# Reviewing a helical minibinder against a YlxR domain

An arginine flanked by leucine and methionine on a strand sets the character of this site, where positive charges lie beside hydrophobic side chains. The target is a YlxR domain-containing protein from Eubacteriales, and the design is a 70-residue minibinder.

Target sequence: MNRNGLRYGGCELQKKIPLRMCVGCREMRPKRELVRVVCSKDGQISVDLTGKAAGRGAYVCPTEECLKKAVKTRALERAFSQKIEPEVFDRLAAQVEHSKTEPQNSAEEKREAVPDSPNSSANNKEG

Starting binder: PLLSEREYQEMMVRFQREVWRRLERNGLESLWGDIMDRLDKLDQQPYDEERFDRFWRDTMEEIRRRIRQQ

Backbone model:
Amino acid sequence: MNRNGLRYGGCELQKKIPLRMCVGCREMRPKRELVRVVCSKDGQISVDLTGKAAGRGAYVCPTEECLKKAVKTRALERAFSQKIEPEVFDRLAAQVEHSKTEPQNSAEEKREAVPDSPNSSANNKEG
Amino acid sequence: PLLSEREYQEMMVRFQREVWRRLERNGLESLWGDIMDRLDKLDQQPYDEERFDRFWRDTMEEIRRRIRQQ
Repeated sequence: MNRNGLRYGGCELQKKIPLRMCVGCREMRPKRELVRVVCSKDGQISVDLTGKAAGRGAYVCPTEECLKKAVKTRALERAFSQKIEPEVFDRLAAQVEHSKTEPQNSAEEKREAVPDSPNSSANNKEG
Repeated sequence: PLLSEREYQEMMVRFQREVWRRLERNGLESLWGDIMDRLDKLDQQPYDEERFDRFWRDTMEEIRRRIRQQ
């Protein structure tokens, strides 16, 4: 019996969409709409684009506004037990902007074999 | 599972808000990253009510233990 693979590539997957809190605005968003900011054991703070970086992570909306809120309220500082120096903030802001424009589909060919999974539309929680 | 997408999302919201509130009230926000990493691991498996309930209980117990250590 052939699997009707068309549903395989669409939005028919039954996996629940994980939500995470943005520590800047404290709104819940689908995890893939957020960036993970990670603090390594050496205290290096950066944007983790792979999801595999070792260290403590916190999720933030990919906007300068939410990143600034997370710093101004000291949410990131408290979560990492470490001050966020202005130079670190500038680097994070640049990395957040770069994450929005970086094409993941370049010639690496290591992409998952599936074409665009559903664009989830972020279905604003209008429940 | 009978849990709808919205019910699942509501439970995720309640868990994270309660955890953050407890951490913030006690100056323990440094635990947030570890708790989120554990939640990320849990996300790699299909939802299971018993597994999630245990995770919730273990998380609250660790927070309580850390409060006592202050």

All structures and effects on binding here are computed predictions, not measurements.

That arginine is target Arg20, which initially forms salt bridges with Asp40 and Asp43 on the binder's second helix. The first helix runs along target Lys16, Ile17, Leu19, Met21 and Met28. Each candidate is made from, and compared with, the parent sequence, meaning the best design so far.

## 1. Leu3→Asp + Glu29→Lys + Gly33→Asn

Leu3→Asp + Glu29→Lys + Gly33→Asn gives a large predicted loss. On helix 2, Lys29 still lies against target Arg78 but now brings a like charge, a plausible penalty. Binder Asn33 gains a hydrogen bond to the backbone of target Gly57, while loop position 3 has no stable contact either way. The effects cannot be separated, and the parent sequence stays.

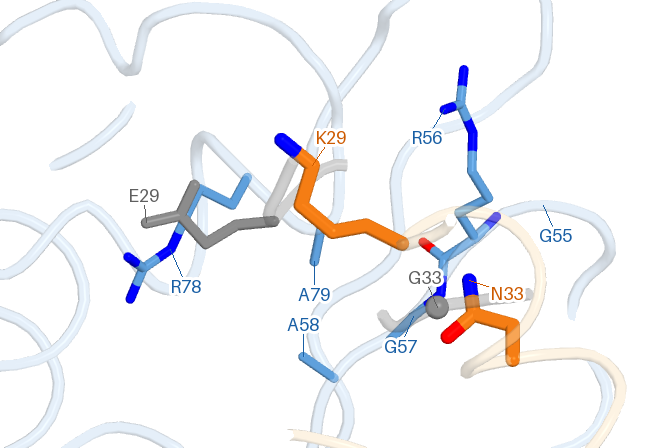
Gly33→Asn and Glu29→Lys near target Arg56, Gly57 and Arg78, with old side chains gray, new ones orange and target residues blue. Throughout, dashed lines are the polar contacts of just the one model drawn; a bond that most other predictions lack is treated as absent in the text.

## 2. Glu5→Asn

With Glu5→Asn, the modelled interface improves. Early in helix 1, the glutamate rests against target Lys16 and Ile17. Asparagine keeps the Ile17 contact and adds a hydrogen bond to that residue's backbone, suggesting that a short amide suits this exposed main chain better than a longer acid. Elsewhere, binder Glu29 gains a salt bridge with target Arg78. The edit is carried forward.

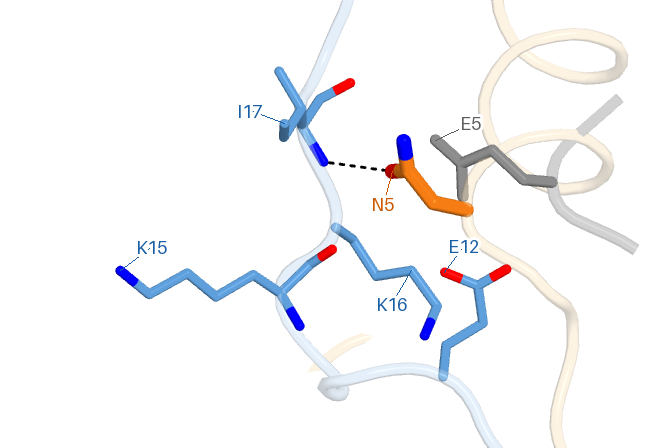
Glu5→Asn beside target Lys15, Lys16 and Ile17.

## 3. Arg17→Lys + Glu24→Asp + Asp37→Glu

The candidate with Arg17→Lys + Glu24→Asp + Asp37→Glu ranks worse. Binder position 17 loses its hydrogen bond to the backbone of target Arg26 and its packing against Met28. Position 24 switches its salt bridge from target Arg26 to Arg78, and position 37 gives up its bridge to target Arg36. Every charge is conserved, so reach and shape probably matter somewhere in this set. None is kept.

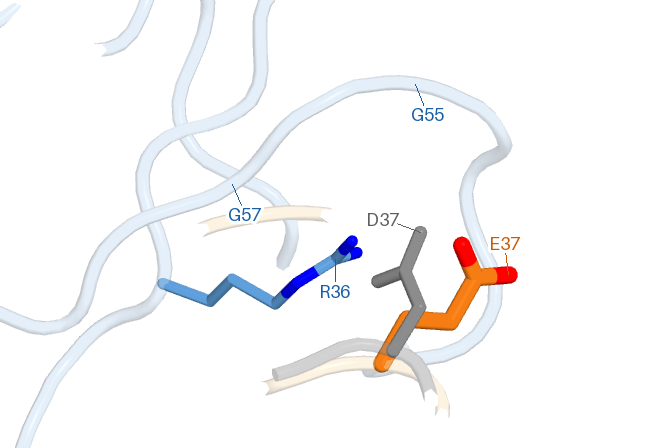
Asp37→Glu with target Arg36, Gly55 and Gly57.

## 4. Trp32→Tyr

Trp32→Tyr makes a poorer predicted binder. The tryptophan on helix 2 sits against target Met21, whereas tyrosine only grazes Met21 and Gly57. The smaller, more polar ring likely covers this hydrophobic patch less well than the broad indole. Trp32 stays.

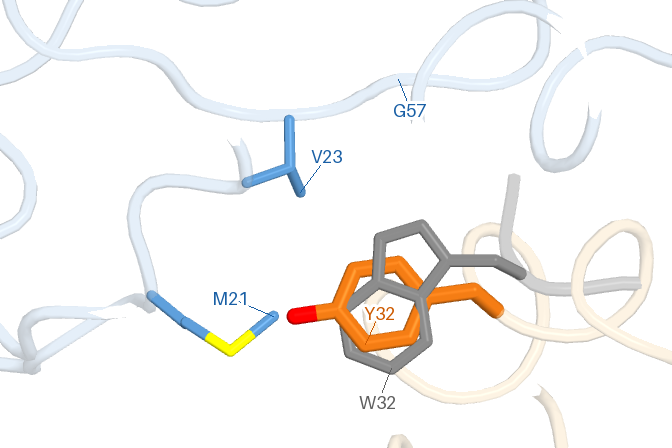
Trp32→Tyr near target Met21, Val23 and Gly57.

## 5. Arg17→Glu + Gly33→Glu + Leu39→Glu

After Arg17→Glu + Gly33→Glu + Leu39→Glu, computed binding goes down sharply. The binder cannot be placed reliably, so its new contacts are unknown. In the parent sequence, Arg17 meets target Arg26 and Met28, Gly33 lies near target Arg56 and Gly57, and Leu39 leans on target Arg20. Adding acids to face a basic target is apparently not enough without local fit. The edits are dropped.

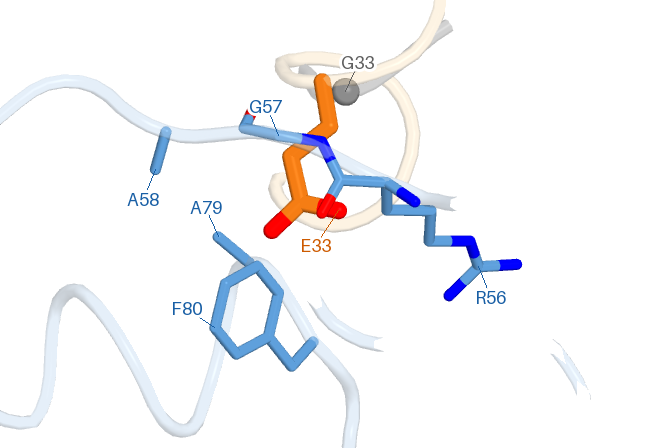
Gly33→Glu, overlaid on the parent pose, near target Arg56, Gly57, Ala79 and Phe80.

## 6. Glu24→Tyr

Glu24→Tyr brings a predicted loss. The salt bridge from this helix 1 position to target Arg26 disappears, and the tyrosine merely brushes target Arg78. A neutral ring with little to lie against seems a poor exchange for an acid near these arginines. The parent sequence keeps Glu24.

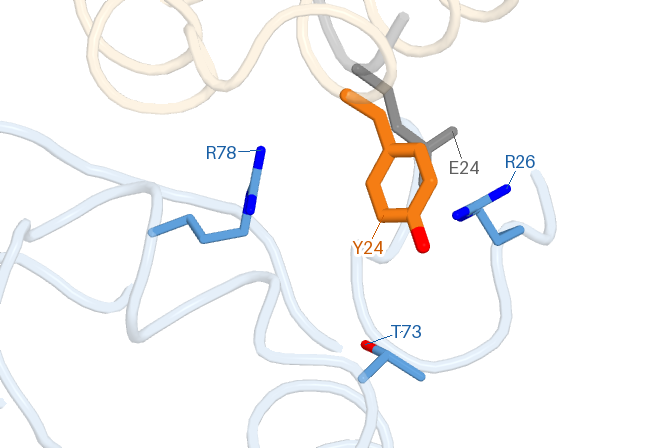
Glu24→Tyr among target Arg26, Thr73 and Arg78.

## 7. Gly33→Pro

With Gly33→Pro, computed binding goes up. Glycine hardly reaches target Arg56 and Gly57, but proline nestles against both and also against Ala79 and Phe80. Its compact nonpolar ring probably fills space that glycine leaves empty. Proline often disrupts helices, but it is better tolerated near their beginnings, as here in helix 2. Pro33 joins Asn5 in the parent sequence.

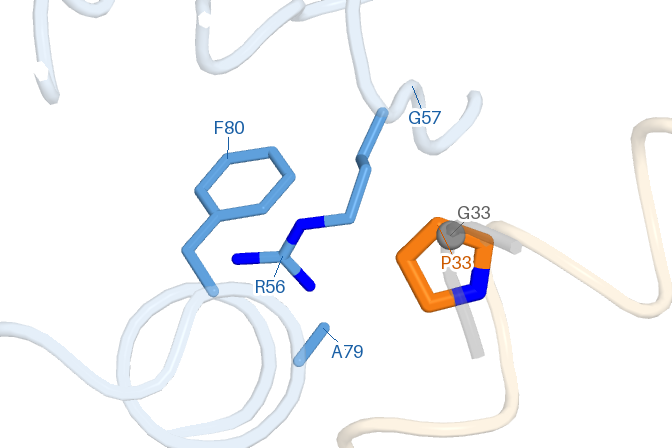
Gly33→Pro with target Arg56, Gly57, Ala79 and Phe80.

## 8. Glu29→Asp + Pro33→Arg + Asp43→Leu

The modelled interface deteriorates badly with Glu29→Asp + Pro33→Arg + Asp43→Leu. No trustworthy pose emerges, leaving only the old contacts as a guide. Binder Arg33 would put a long cation beside target Arg56, and Leu43 cannot make the aspartate's salt bridges with target Arg20 and Lys31. Asp29 at least retains the charge facing target Arg78. The set is discarded.

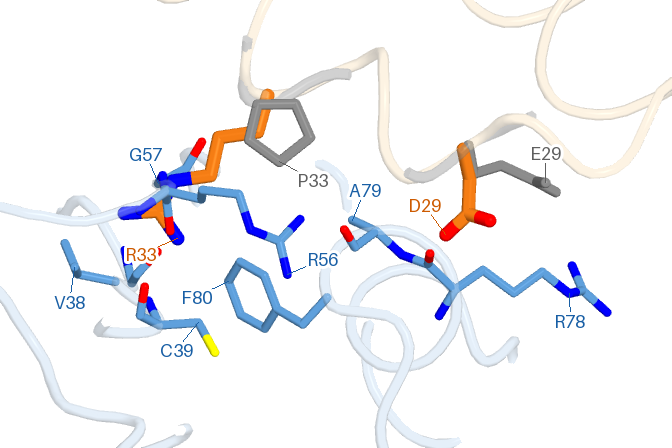
Pro33→Arg and Glu29→Asp, overlaid on the parent pose, near target Arg56, Arg78 and Phe80.

## 9. Glu24→Gln + Asp40→Asn + Asp43→Gly

Glu24→Gln + Asp40→Asn + Asp43→Gly ranks far worse. Its placement on the target is uncertain. In the parent sequence, Glu24 now only skims target Arg26 and Arg78, whereas Asp40 and Asp43 each pair with target Arg20 and Lys31, and Asp40 hydrogen-bonds to target Tyr59. Neutralizing that acidic pair is the likeliest cause, though glycine may also loosen the helix. The acids stay.

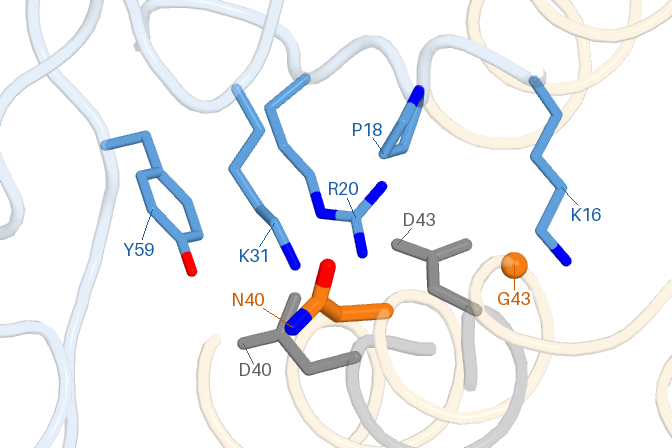
Asp40→Asn and Asp43→Gly, overlaid on the parent pose, near target Arg20, Lys31 and Tyr59.

## 10. Leu42→Ile

Leu42→Ile leaves computed binding about level. Neither side chain holds a contact with the target from this helix 2 position, which may explain the indifference. Elsewhere, target Lys16 gains a backbone hydrogen bond with binder Leu3 and loses its packing with binder Tyr47. The edit is not adopted.

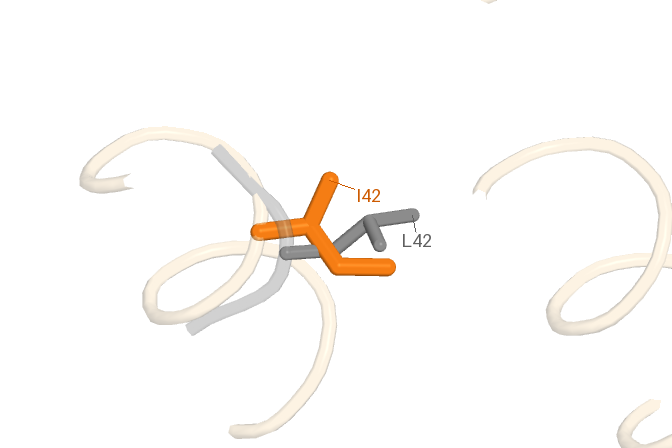
Leu42→Ile, with no target residue near enough to draw.

## 11. Val13→Ala + Trp20→His + Leu39→Lys

Val13→Ala + Trp20→His + Leu39→Lys is a much poorer predicted binder. On helix 1, Ala13 still meets target Met28, while His20 keeps target Met21 but loses the tryptophan's contacts with Arg26 and Ala75. On helix 2, Lys39 sets a positive charge beside target Arg20, where leucine had packed. Repulsion there is a reasonable suspect, especially as binder Asp43 also loses its bridge to target Lys31. New salt bridges elsewhere do not compensate, and the parent sequence stands.

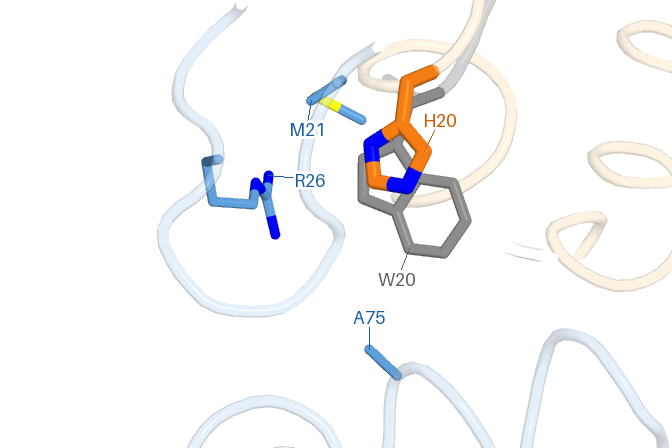
Trp20→His beside target Met21, Arg26 and Ala75.

## 12. Leu2→Ile

With Leu2→Ile, the candidate ranks about the same. The leucine in the binder's opening loop has no lasting partner, and isoleucine makes only glancing contact with target Glu12. Swapping similar side chains at this fringe appears to matter little, so Leu2 remains.

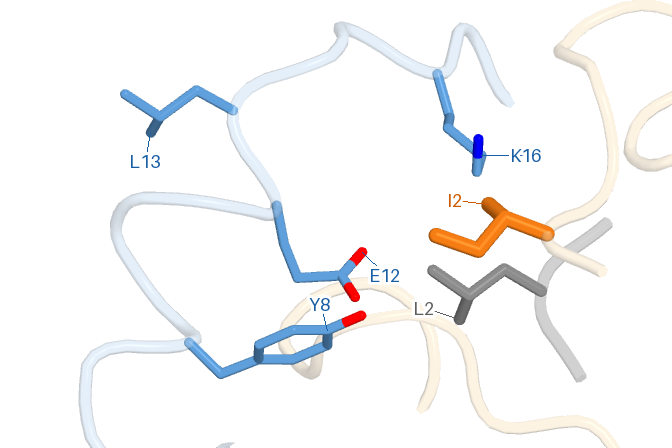
Leu2→Ile near target Tyr8, Glu12, Leu13 and Lys16.

## 13. Leu2→Ile + Tyr8→Arg + Tyr47→Asn

Under Leu2→Ile + Tyr8→Arg + Tyr47→Asn, the modelled interface deteriorates. Binder Tyr8 and Tyr47 both lie against target Lys16, with Tyr8 also covering Pro18. Arg8 scarcely reaches that lysine, Asn47 has no stable contact, and binder Asn5 loses its hydrogen bond to target Ile17. Since Ile2 alone is neutral, the tyrosine edits are probably responsible, perhaps because rings suit the lysine's hydrocarbon stem. Nothing is carried forward.

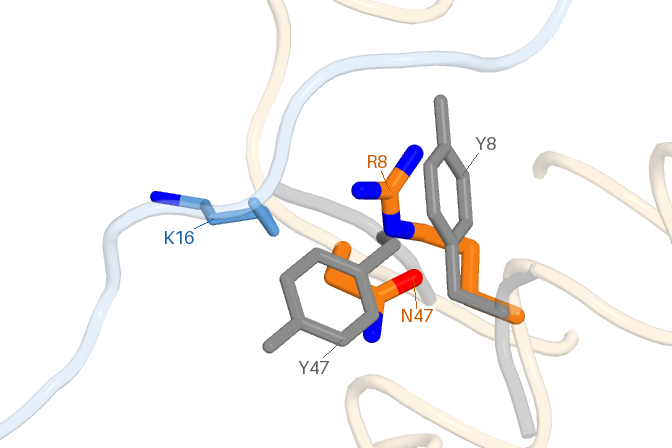
Tyr8→Arg and Tyr47→Asn around target Lys16, with the parent binder overlaid on the new pose.

## 14. Gln16→Asn + Glu24→Thr + Pro33→Asp

Gln16→Asn + Glu24→Thr + Pro33→Asp produces a large predicted loss. The new pose is too uncertain to read. Binder Gln16 hydrogen-bonds to the backbone of target Leu19 and Met21, which a shorter amide may fail to reach. Asp33 would bring charge against target Ala79 and Phe80, while Thr24 replaces an acid that is only lightly engaged. The parent sequence is unchanged.

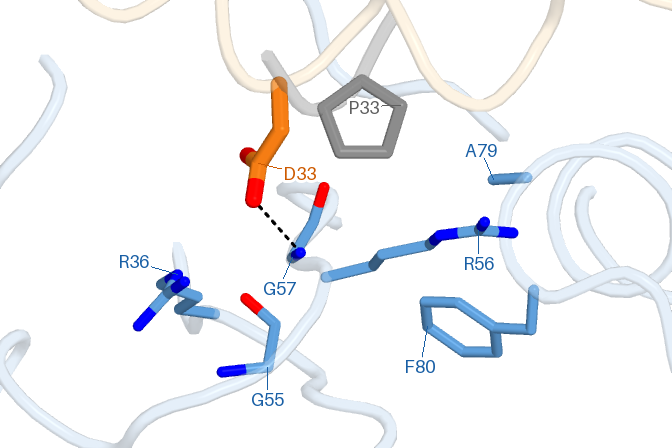
Pro33→Asp near target Arg36, Arg56, Gly57, Ala79 and Phe80.

## 15. Phe15→Leu + Trp20→Met + Leu39→Ala

Phe15→Leu + Trp20→Met + Leu39→Ala yields a predicted gain. Binder position 15 has no regular target contact before or after. Met20 keeps hydrophobic contact with target Met21 while giving up Arg26 and Ala75, and Ala39 trades packing against target Arg20 for a backbone hydrogen bond to it. Binder Leu3 also gains a backbone hydrogen bond to target Lys16, and Asp34 a salt bridge with target Arg56. Smaller side chains may let the helices settle more comfortably, but no single edit can be credited. All are carried forward.

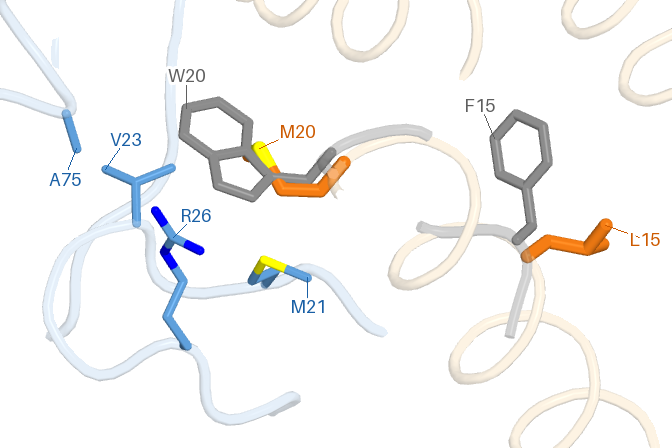
Trp20→Met and Phe15→Leu with target Met21, Val23, Arg26 and Ala75.

## 16. Glu29→Asp

Glu29→Asp leaves predicted binding essentially unchanged. The shorter acid preserves both the packing and the salt bridge with target Arg78, which also gains binder Glu24 as a partner. This tolerance suggests that the loss in candidate 8 comes from its other edits. The parent sequence retains Glu29.

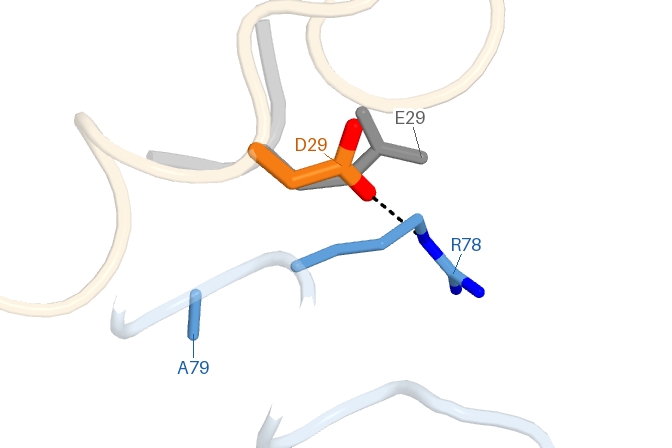
Glu29→Asp beside target Arg78 and Ala79.

## The resulting design

Candidate 15 is the best overall and a far better predicted binder than the start, with a confidently modelled interface. It carries Glu5→Asn + Phe15→Leu + Trp20→Met + Gly33→Pro + Leu39→Ala.

Final binder: PLLSNREYQEMMVRLQREVMRRLERNGLESLWPDIMDRADKLDQQPYDEERFDRFWRDTMEEIRRRIRQQ

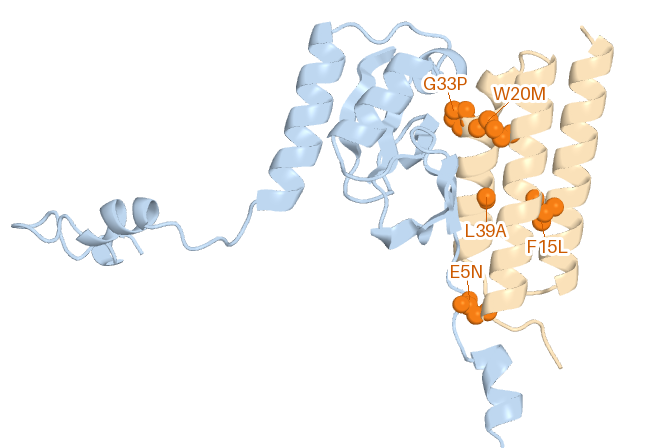
The final complex, with the target pale blue, the binder pale orange and side chains that differ from the start as orange spheres.

## What this target wants

Along helix 1, the predictions favor amides that reach the target's backbone: Asn5 for target Ile17 and, on less direct evidence, Gln16 for target Leu19 and Met21. They also favor binder Tyr8 and the loop residue Tyr47 around target Lys16.

Nonpolar side chains are preferred at the hydrophobic patches, with binder Met20 against target Met21, Trp32 against target Val23, and Pro33 among target Arg56, Gly57, Ala79 and Phe80. Single edits support Trp32 and Pro33, whereas Met20 and the small Ala39 are supported only as part of a group.

The models favor acids where they meet particular bases: binder Asp40 and Asp43 at target Arg20 and Lys31, Glu24 at target Arg26, Asp34 at target Arg56, and either acid at position 29 for target Arg78.

The predictions argue against tyrosine at binder positions 24 and 32. On the evidence of combined edits, they also disfavor polar or charged residues at 33, either charge at 39, lysine at 29, and removal of the acids at 40 and 43.